# Designing a minibinder for a Cytophagales FeS-binding protein

The target is an FeS-binding protein from Cytophagales, possibly a single domain of it.

Target sequence: MENKNLRIRINLDRSFHADDLKLRYTLVDTIEDRGIGEVWEEGMGDGYLELNVELDYSEEKVQEINSILASLGLKESTELFLEELE

Starting binder sequence: HLTRAEERRLFREELKRVLREVRRVLRERGIKERYEAARLLSDIVAENFGDRVEQPIHRYKDGDVTFRVHLKDDPDNVEEFDIEDIMNGSDQ

Here is the predicted structure of the unmutated complex.
Amino acid sequence: MENKNLRIRINLDRSFHADDLKLRYTLVDTIEDRGIGEVWEEGMGDGYLELNVELDYSEEKVQEINSILASLGLKESTELFLEELE
Amino acid sequence: HLTRAEERRLFREELKRVLREVRRVLRERGIKERYEAARLLSDIVAENFGDRVEQPIHRYKDGDVTFRVHLKDDPDNVEEFDIEDIMNGSDQ
């Protein structure tokens, strides 16, 4: 059992638009609907969206995240950081 | 030529106007869920401030939701709101 934080940073190649929040919401909802983890922090900054997901880590869950990102066209623009919760 | 203090005052005044709009829309749409309200707040803040701000939403295990916002070039001046206070019409 490996409860960890997965930080998902989506780098946009442009200034942020309000419509980019719909993309963030879709990603949050998909992650939680599939039971991958709980998104406890989500945000946006200059040129990026970011999520923090508390999950019971496994390689399968990371592959599910990558699959979701790919389906949204985001895989190549996204960095994943696996971090200890503490 | 605005000073940091003048920029902070104008930011707070603009934010107050945005929060009043958010409360009006929440009433019109009948939004009662904290996280749904936080997403609406994020949407309206993004429409008004665009890429000038960072605006994280934080969800706690007890169901509390907080919204934080600051100008990206002034990260030490953070405005923080408990979403329930916004939904209940509190003008903090």

All structures and binding effects here are computed predictions that only experiments could confirm.

## The binder's second helix and first strand

How do A46M and E47L in the binder's second helix, with Q55V in its first strand, compare with the start?

Prediction: The design ranks far worse. M46 trades alanine's contact with target A18 for target F16, L21, M44 and G45, L47 meets target L21, and V55 pairs its backbone with target M44. Binder D51 loses its hydrogen bond to target S15, and binder K61 its salt bridge to target E38. These mixed effects do not explain so large a drop.

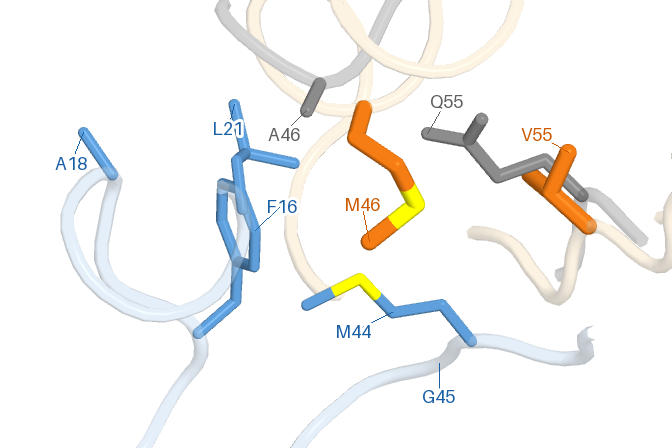
A46M and Q55V near target F16, A18, L21, M44 and G45, with old side chains gray, new ones orange and target residues blue. Dashes in these pictures mark polar contacts in a single prediction; the text counts only contacts that most of the models share.

What follows from Y35M in the helix, with Q55N and R59K in the strand?

Prediction: The modelled interface deteriorates sharply. Methionine lacks the hydroxyl that Y35 offers target E42, and hardly reaches that residue. N55 bonds to the backbone of target M44. K59 keeps the salt bridge to target E32 but loses arginine's hydrogen bond to the backbone of target V39, so charge alone may not suffice here.

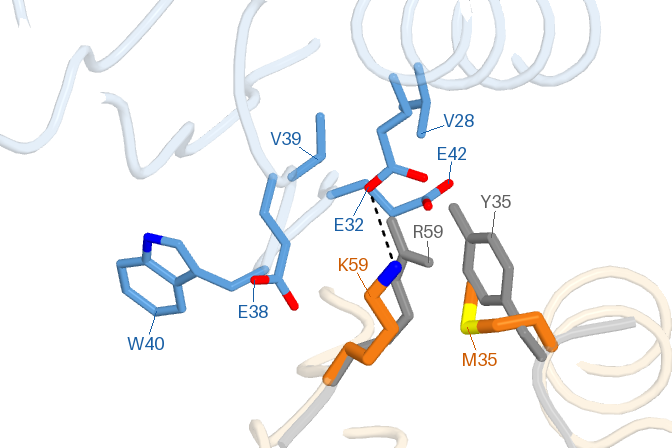
R59K and Y35M beside target E32, V39, W40 and E42.

How does the binder fare with R39F, D43N and E47D, all in the helix?

Prediction: It ranks far worse and has no reliable placement on the target. In the start, binder R39 and D43 both pack and hydrogen-bond with target Y25, and R39 forms a salt bridge with target D29. Phenylalanine cannot supply that charge, which may contribute.

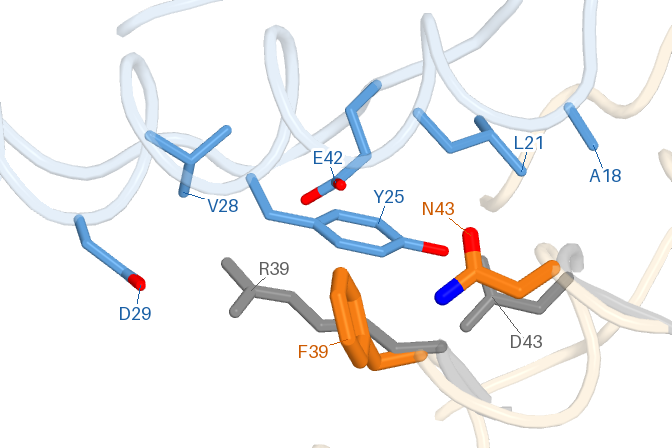
R39F and D43N laid onto the earlier design's pose, near target L21, Y25 and D29.

What is the effect of S42E, Q55Y and R59Y?

Prediction: The combination is predicted to be strongly deleterious. Binder E42 gains a salt bridge to target R24, and Y55 reaches target A18 and L21. However, the binder shifts: Y59 leaves target E32 and W40 for target E42, which binder Y35 no longer holds. The new contacts apparently cannot compensate.

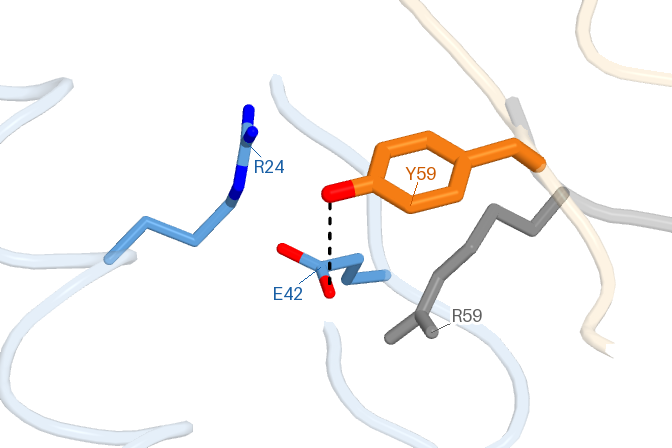
R59Y with target R24 and E42, the old binder laid onto the new pose.

How does D43L in the helix work with E54Q and I57Q in the strand?

Prediction: This design ranks far worse, and its pose is uncertain. Leucine cannot make D43's hydrogen bond to target Y25. Binder E54 and I57 previously lie against target G45 and E42, so any of the changes could be responsible.

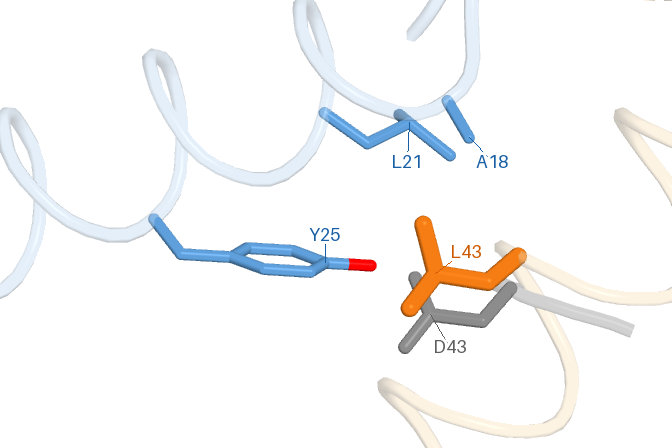
D43L near target A18, L21 and Y25.

What happens with A46I, the loop change D51N, and R59E?

Prediction: The ranking is far worse, with no dependable model of the complex. R59E puts a negative charge where arginine pairs with target E32, making repulsion a plausible cause. The effects near target A18 and S15, the former partners of binder A46 and D51, cannot be separated out.

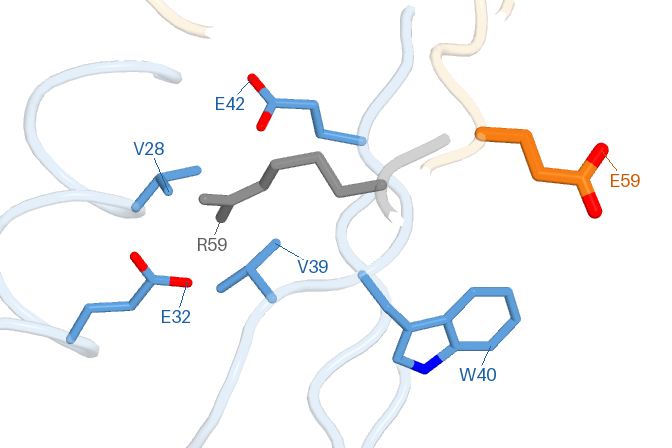
R59E laid onto the earlier design's pose, near target E32, V39 and W40.

How do A46M and Q55V fare alongside the strand change P56G?

Prediction: The design ranks better and becomes the best design so far, so all three changes carry forward. The flexible, nonpolar M46 reaches target F16, L21 and M44, while V55 pairs its backbone with target M44. G56 gives up proline's contact with target E41, but binder S42 and E54 gain hydrogen bonds to target R24 and Y48, respectively.

The first design shares A46M and Q55V but has E47L instead of P56G, so context matters. Removing proline's rigid ring may let the strand settle against the target.

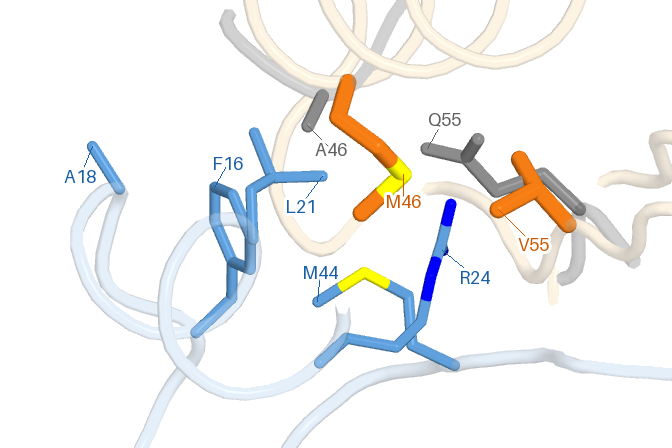
A46M and Q55V among target F16, A18, L21, R24 and M44.

## The helix, the strand and the nearby loops

What do the aromatic changes R39F, M46Y and R59Y do to the best design so far?

Prediction: They are predicted to be highly deleterious, leaving the binding position unresolved. The binder loses the arginines that pair with target D29 and E32, and tyrosine may fit target F16, L21 and M44 less well than methionine does.

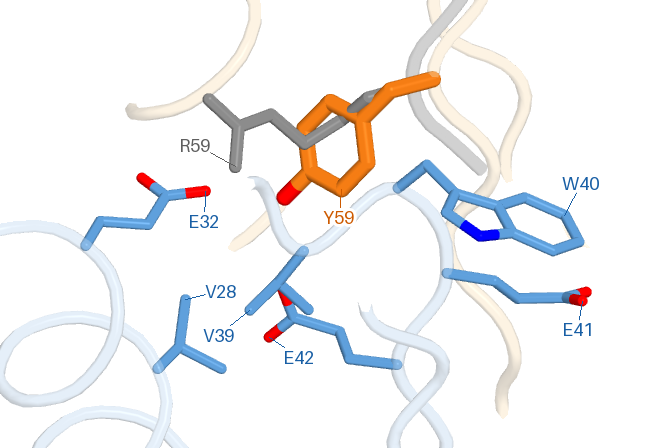
R59Y laid onto the earlier design's pose, near target E32, V39 and W40.

How does the binder respond to Y35N, R59M and the loop change K61R?

Prediction: The modelled interface deteriorates greatly. The short N35 loses target E42, and binder R39 turns toward that glutamate and away from target D29. M59 keeps the backbone pairing with target W40 but cannot form a salt bridge with target E32. R61 retains target E54 while losing target E38.

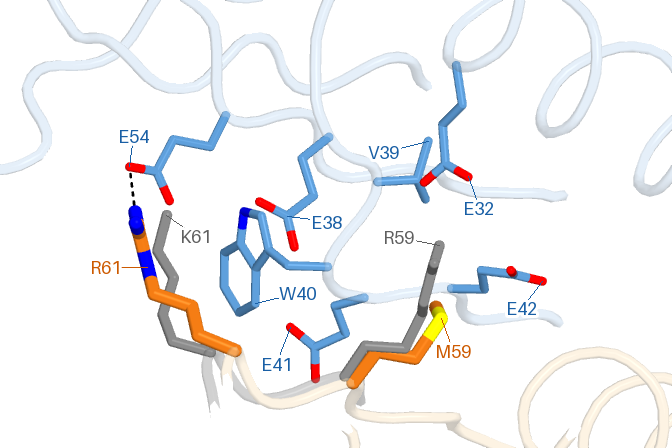
R59M and K61R near target E32, E38, W40 and E54.

What comes of M46Q with the loop changes D51G and K72M?

Prediction: The set is predicted to be neutral and is not carried forward. Q46 preserves methionine's packing and adds a hydrogen bond to target R24. Near target D46, G51 removes a like charge, while M72 gives up a salt bridge. These effects may cancel.

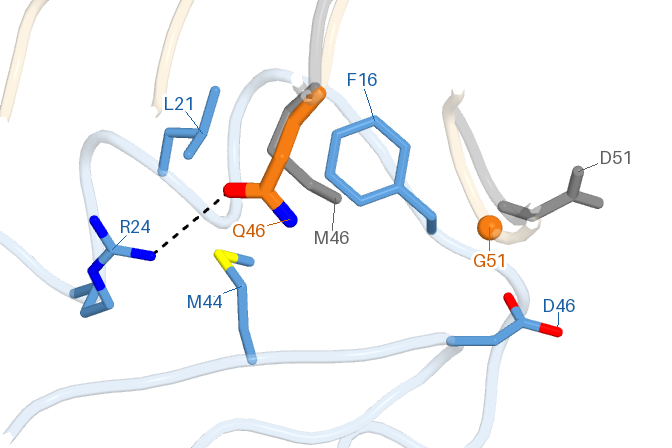
M46Q and D51G with target F16, L21, R24, M44 and D46.

How do S42N and E47L in the helix combine with H58I in the strand?

Prediction: The modelled interface improves, and this becomes the best design so far, with all three changes kept. N42 hydrogen-bonds to target R24 as serine does, L47 grazes target F16 and A18, and I58 packs against target E41 instead of W40. The clearest gain is indirect: binder D51 now hydrogen-bonds to target S15 and the backbone of target F16. No single change can be credited, but E47L, also present in the first design, is evidently tolerable here.

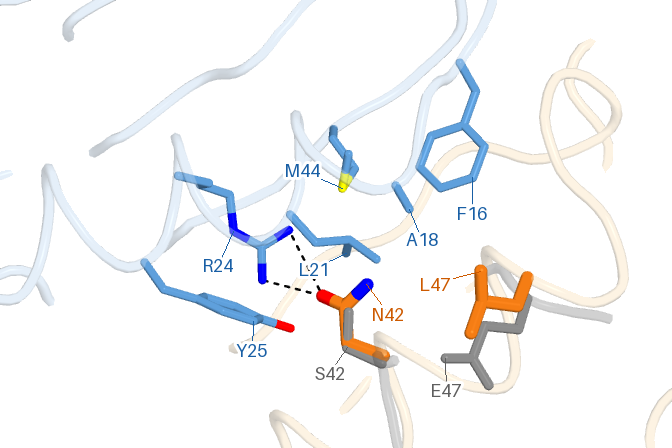
S42N and E47L near target F16, A18, L21 and R24.

What results from D43L with the strand changes V53H and I57E?

Prediction: The design ranks far worse and cannot be docked with confidence. Leucine again removes the polar group that bonds to target Y25, and E57 brings an acid toward target E42. Binder V53 makes little contact beforehand, so its role is unclear.

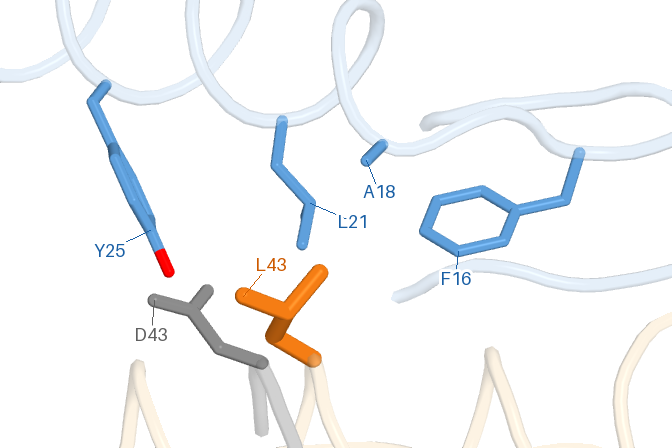
D43L beside target F16, A18, L21 and Y25.

How does a design with R39G, D51E and E54V rank?

Prediction: Far worse, and no trustworthy pose emerges. Glycine removes the side chain that engages target Y25 and D29, and may loosen the helix. Valine cannot keep binder E54's hydrogen bond to target Y48, and the longer E51 may fit poorly at target S15 and F16.

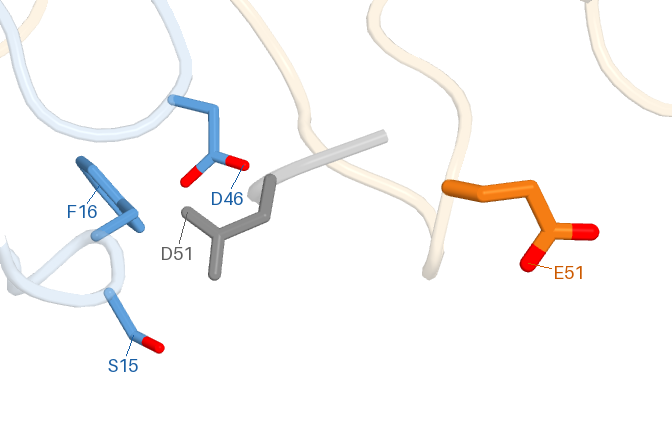
D51E laid onto the earlier design's pose, near target S15, F16 and D46.

## Along the strand and across the helices

What is the outcome of L47F, V55R and R59Q?

Prediction: The modelled interface deteriorates. The binder moves, and F47 finds no steady partner. R55 exchanges valine's backbone bond to target M44 for a salt bridge to target E50. Q59 bonds to target E41 but loses both the salt bridge to target E32 and the backbone pairing with target W40, suggesting that the strand has slipped.

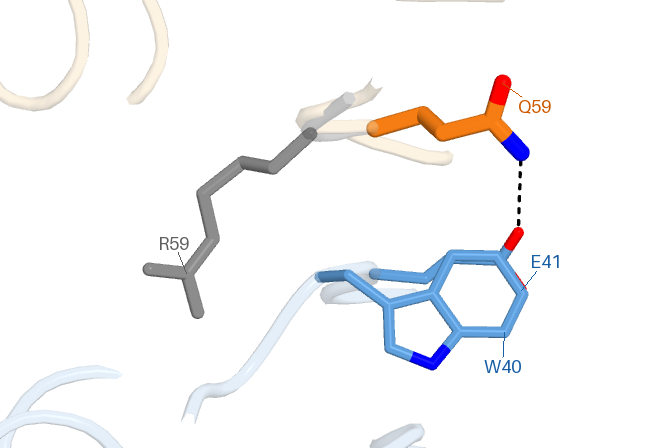
R59Q with target W40 and E41, the old binder laid onto the new pose.

How do M46Q, E54D and V55I compare with the best design so far?

Prediction: They rank worse. Q46 keeps methionine's packing, this time without bonding to target R24, and I55 adds packing against target M44. The shorter D54 loses target Y48 and barely reaches target G45. That lost reach is a plausible cause, though it is not isolated.

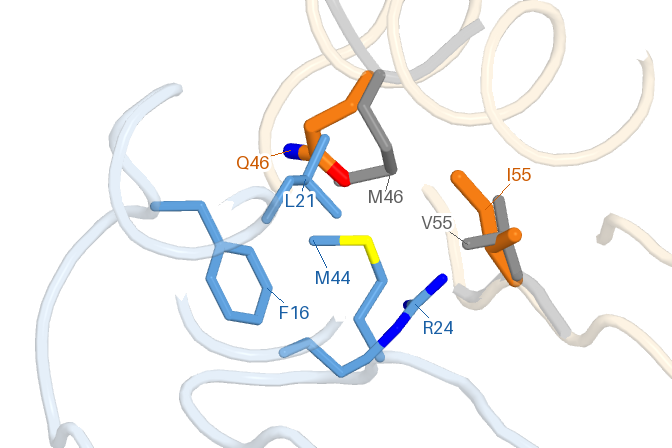
M46Q and V55I among target F16, L21, R24 and M44.

What do M46G, E54V and I57M do together?

Prediction: This set is predicted to be deleterious. G46 gives up nearly all the packing against target F16, L21 and M44, and V54 keeps target G45 but loses Y48. M57 preserves the backbone bond to target E42 and adds packing there, apparently too little to offset the losses.

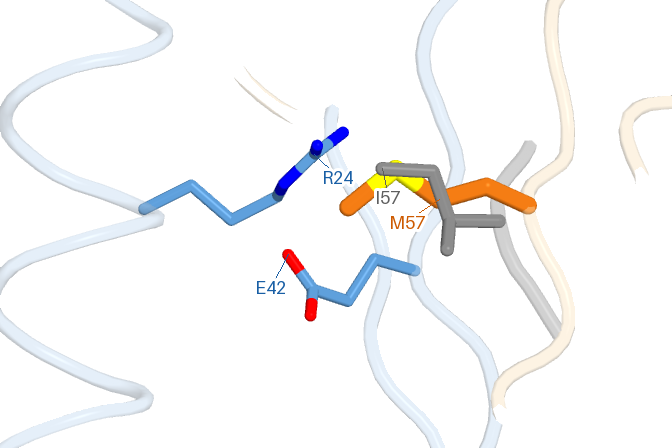
I57M with target R24 and E42.

What about E14K in the first helix, with R34Q and N42S in the second?

Prediction: The design ranks worse. Binder positions 14 and 34 have no steady target contact before or after, and S42 still bonds to target R24. Yet binder D51 loses the hydrogen bonds to target S15 and F16 that arrived with N42. Asparagine may therefore help seat the binder, although the other changes could also act indirectly.

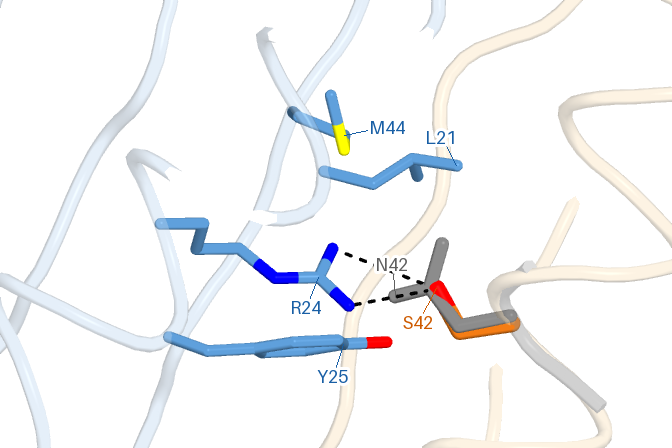
N42S near target L21, R24, Y25 and M44.

How does the binder fare with R39Y, L47F and V55T?

Prediction: It ranks far worse, with its placement in doubt. Tyrosine can hydrogen-bond but cannot replace R39's salt bridge to target D29, fitting the pattern of other changes at this position. Effects near target F16, A18 and M44, where binder L47 and V55 sit, remain unresolved.

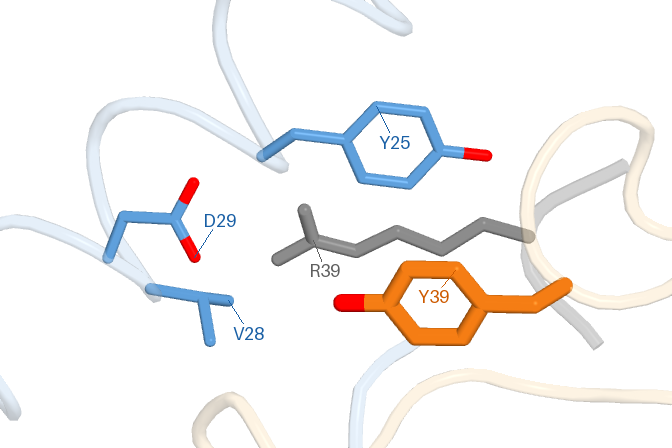
R39Y laid onto the earlier design's pose, near target Y25, V28 and D29.

What follows from V53R, I57S and R59L, all in the strand?

Prediction: The modelled interface deteriorates severely as the binder shifts. R53 has no stable contact. S57 and L59 both end up against target E41, losing their backbone bonds to target E42 and W40, respectively, and the salt bridge to target E32 disappears. Binder Y35 also lets go of target E42.

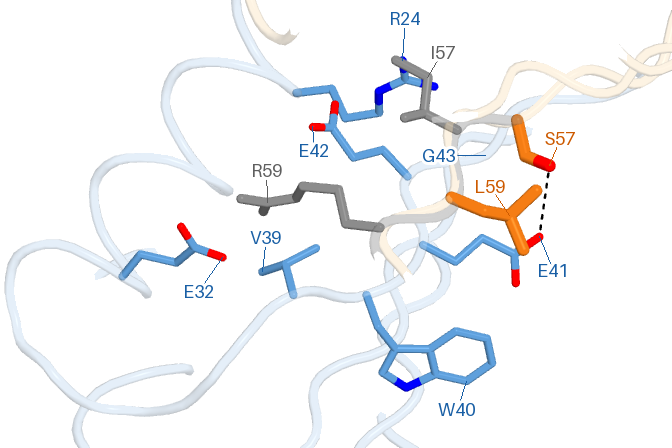
R59L and I57S near target E32, W40, E41 and E42.

## The whole interface

The overall best design carries S42N, A46M, E47L, Q55V, P56G and H58I. It ranks far better than the start, and its interface is predicted with confidence.

Final binder sequence: HLTRAEERRLFREELKRVLREVRRVLRERGIKERYEAARLLNDIVMLNFGDRVEVGIIRYKDGDVTFRVHLKDDPDNVEEFDIEDIMNGSDQ

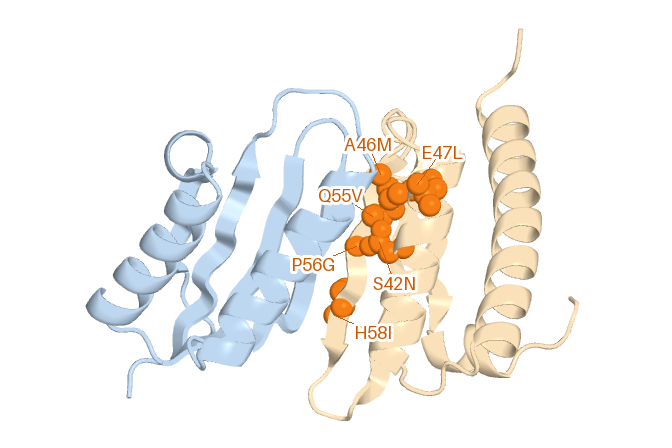
The final complex, with the target pale blue, the binder pale orange and side chains that differ from the start as orange spheres.

The predictions favor a binder strand whose backbone at positions 55, 57 and 59 pairs with target M44, E42 and W40, with glycine rather than proline at 56 in this setting. Binder R59 suits the acidic target E32 while also bonding to the backbone of target V39. Binder E54 has the length and polarity to reach target Y48.

On the helix, they favor binder Y35 against target E42, R39 against target Y25 and D29, D43 against target Y25, and N42 beside target R24. Binder position 46 suits a long, flexible side chain lying on target F16, L21 and M44: methionine, or possibly glutamine. In the loops, binder D51 holds target S15 and F16, while binder K61 and K72 pair with target E54 and D46, respectively, though D51 and K72 can be replaced together with M46Q at no apparent cost.

Because changes come in groups, individual causes remain inferences. Even so, the predictions argue against replacing binder R39, D43 or R59, stripping the polar groups from Y35 or E54, or adding contacts at the price of shifting the strand pairing.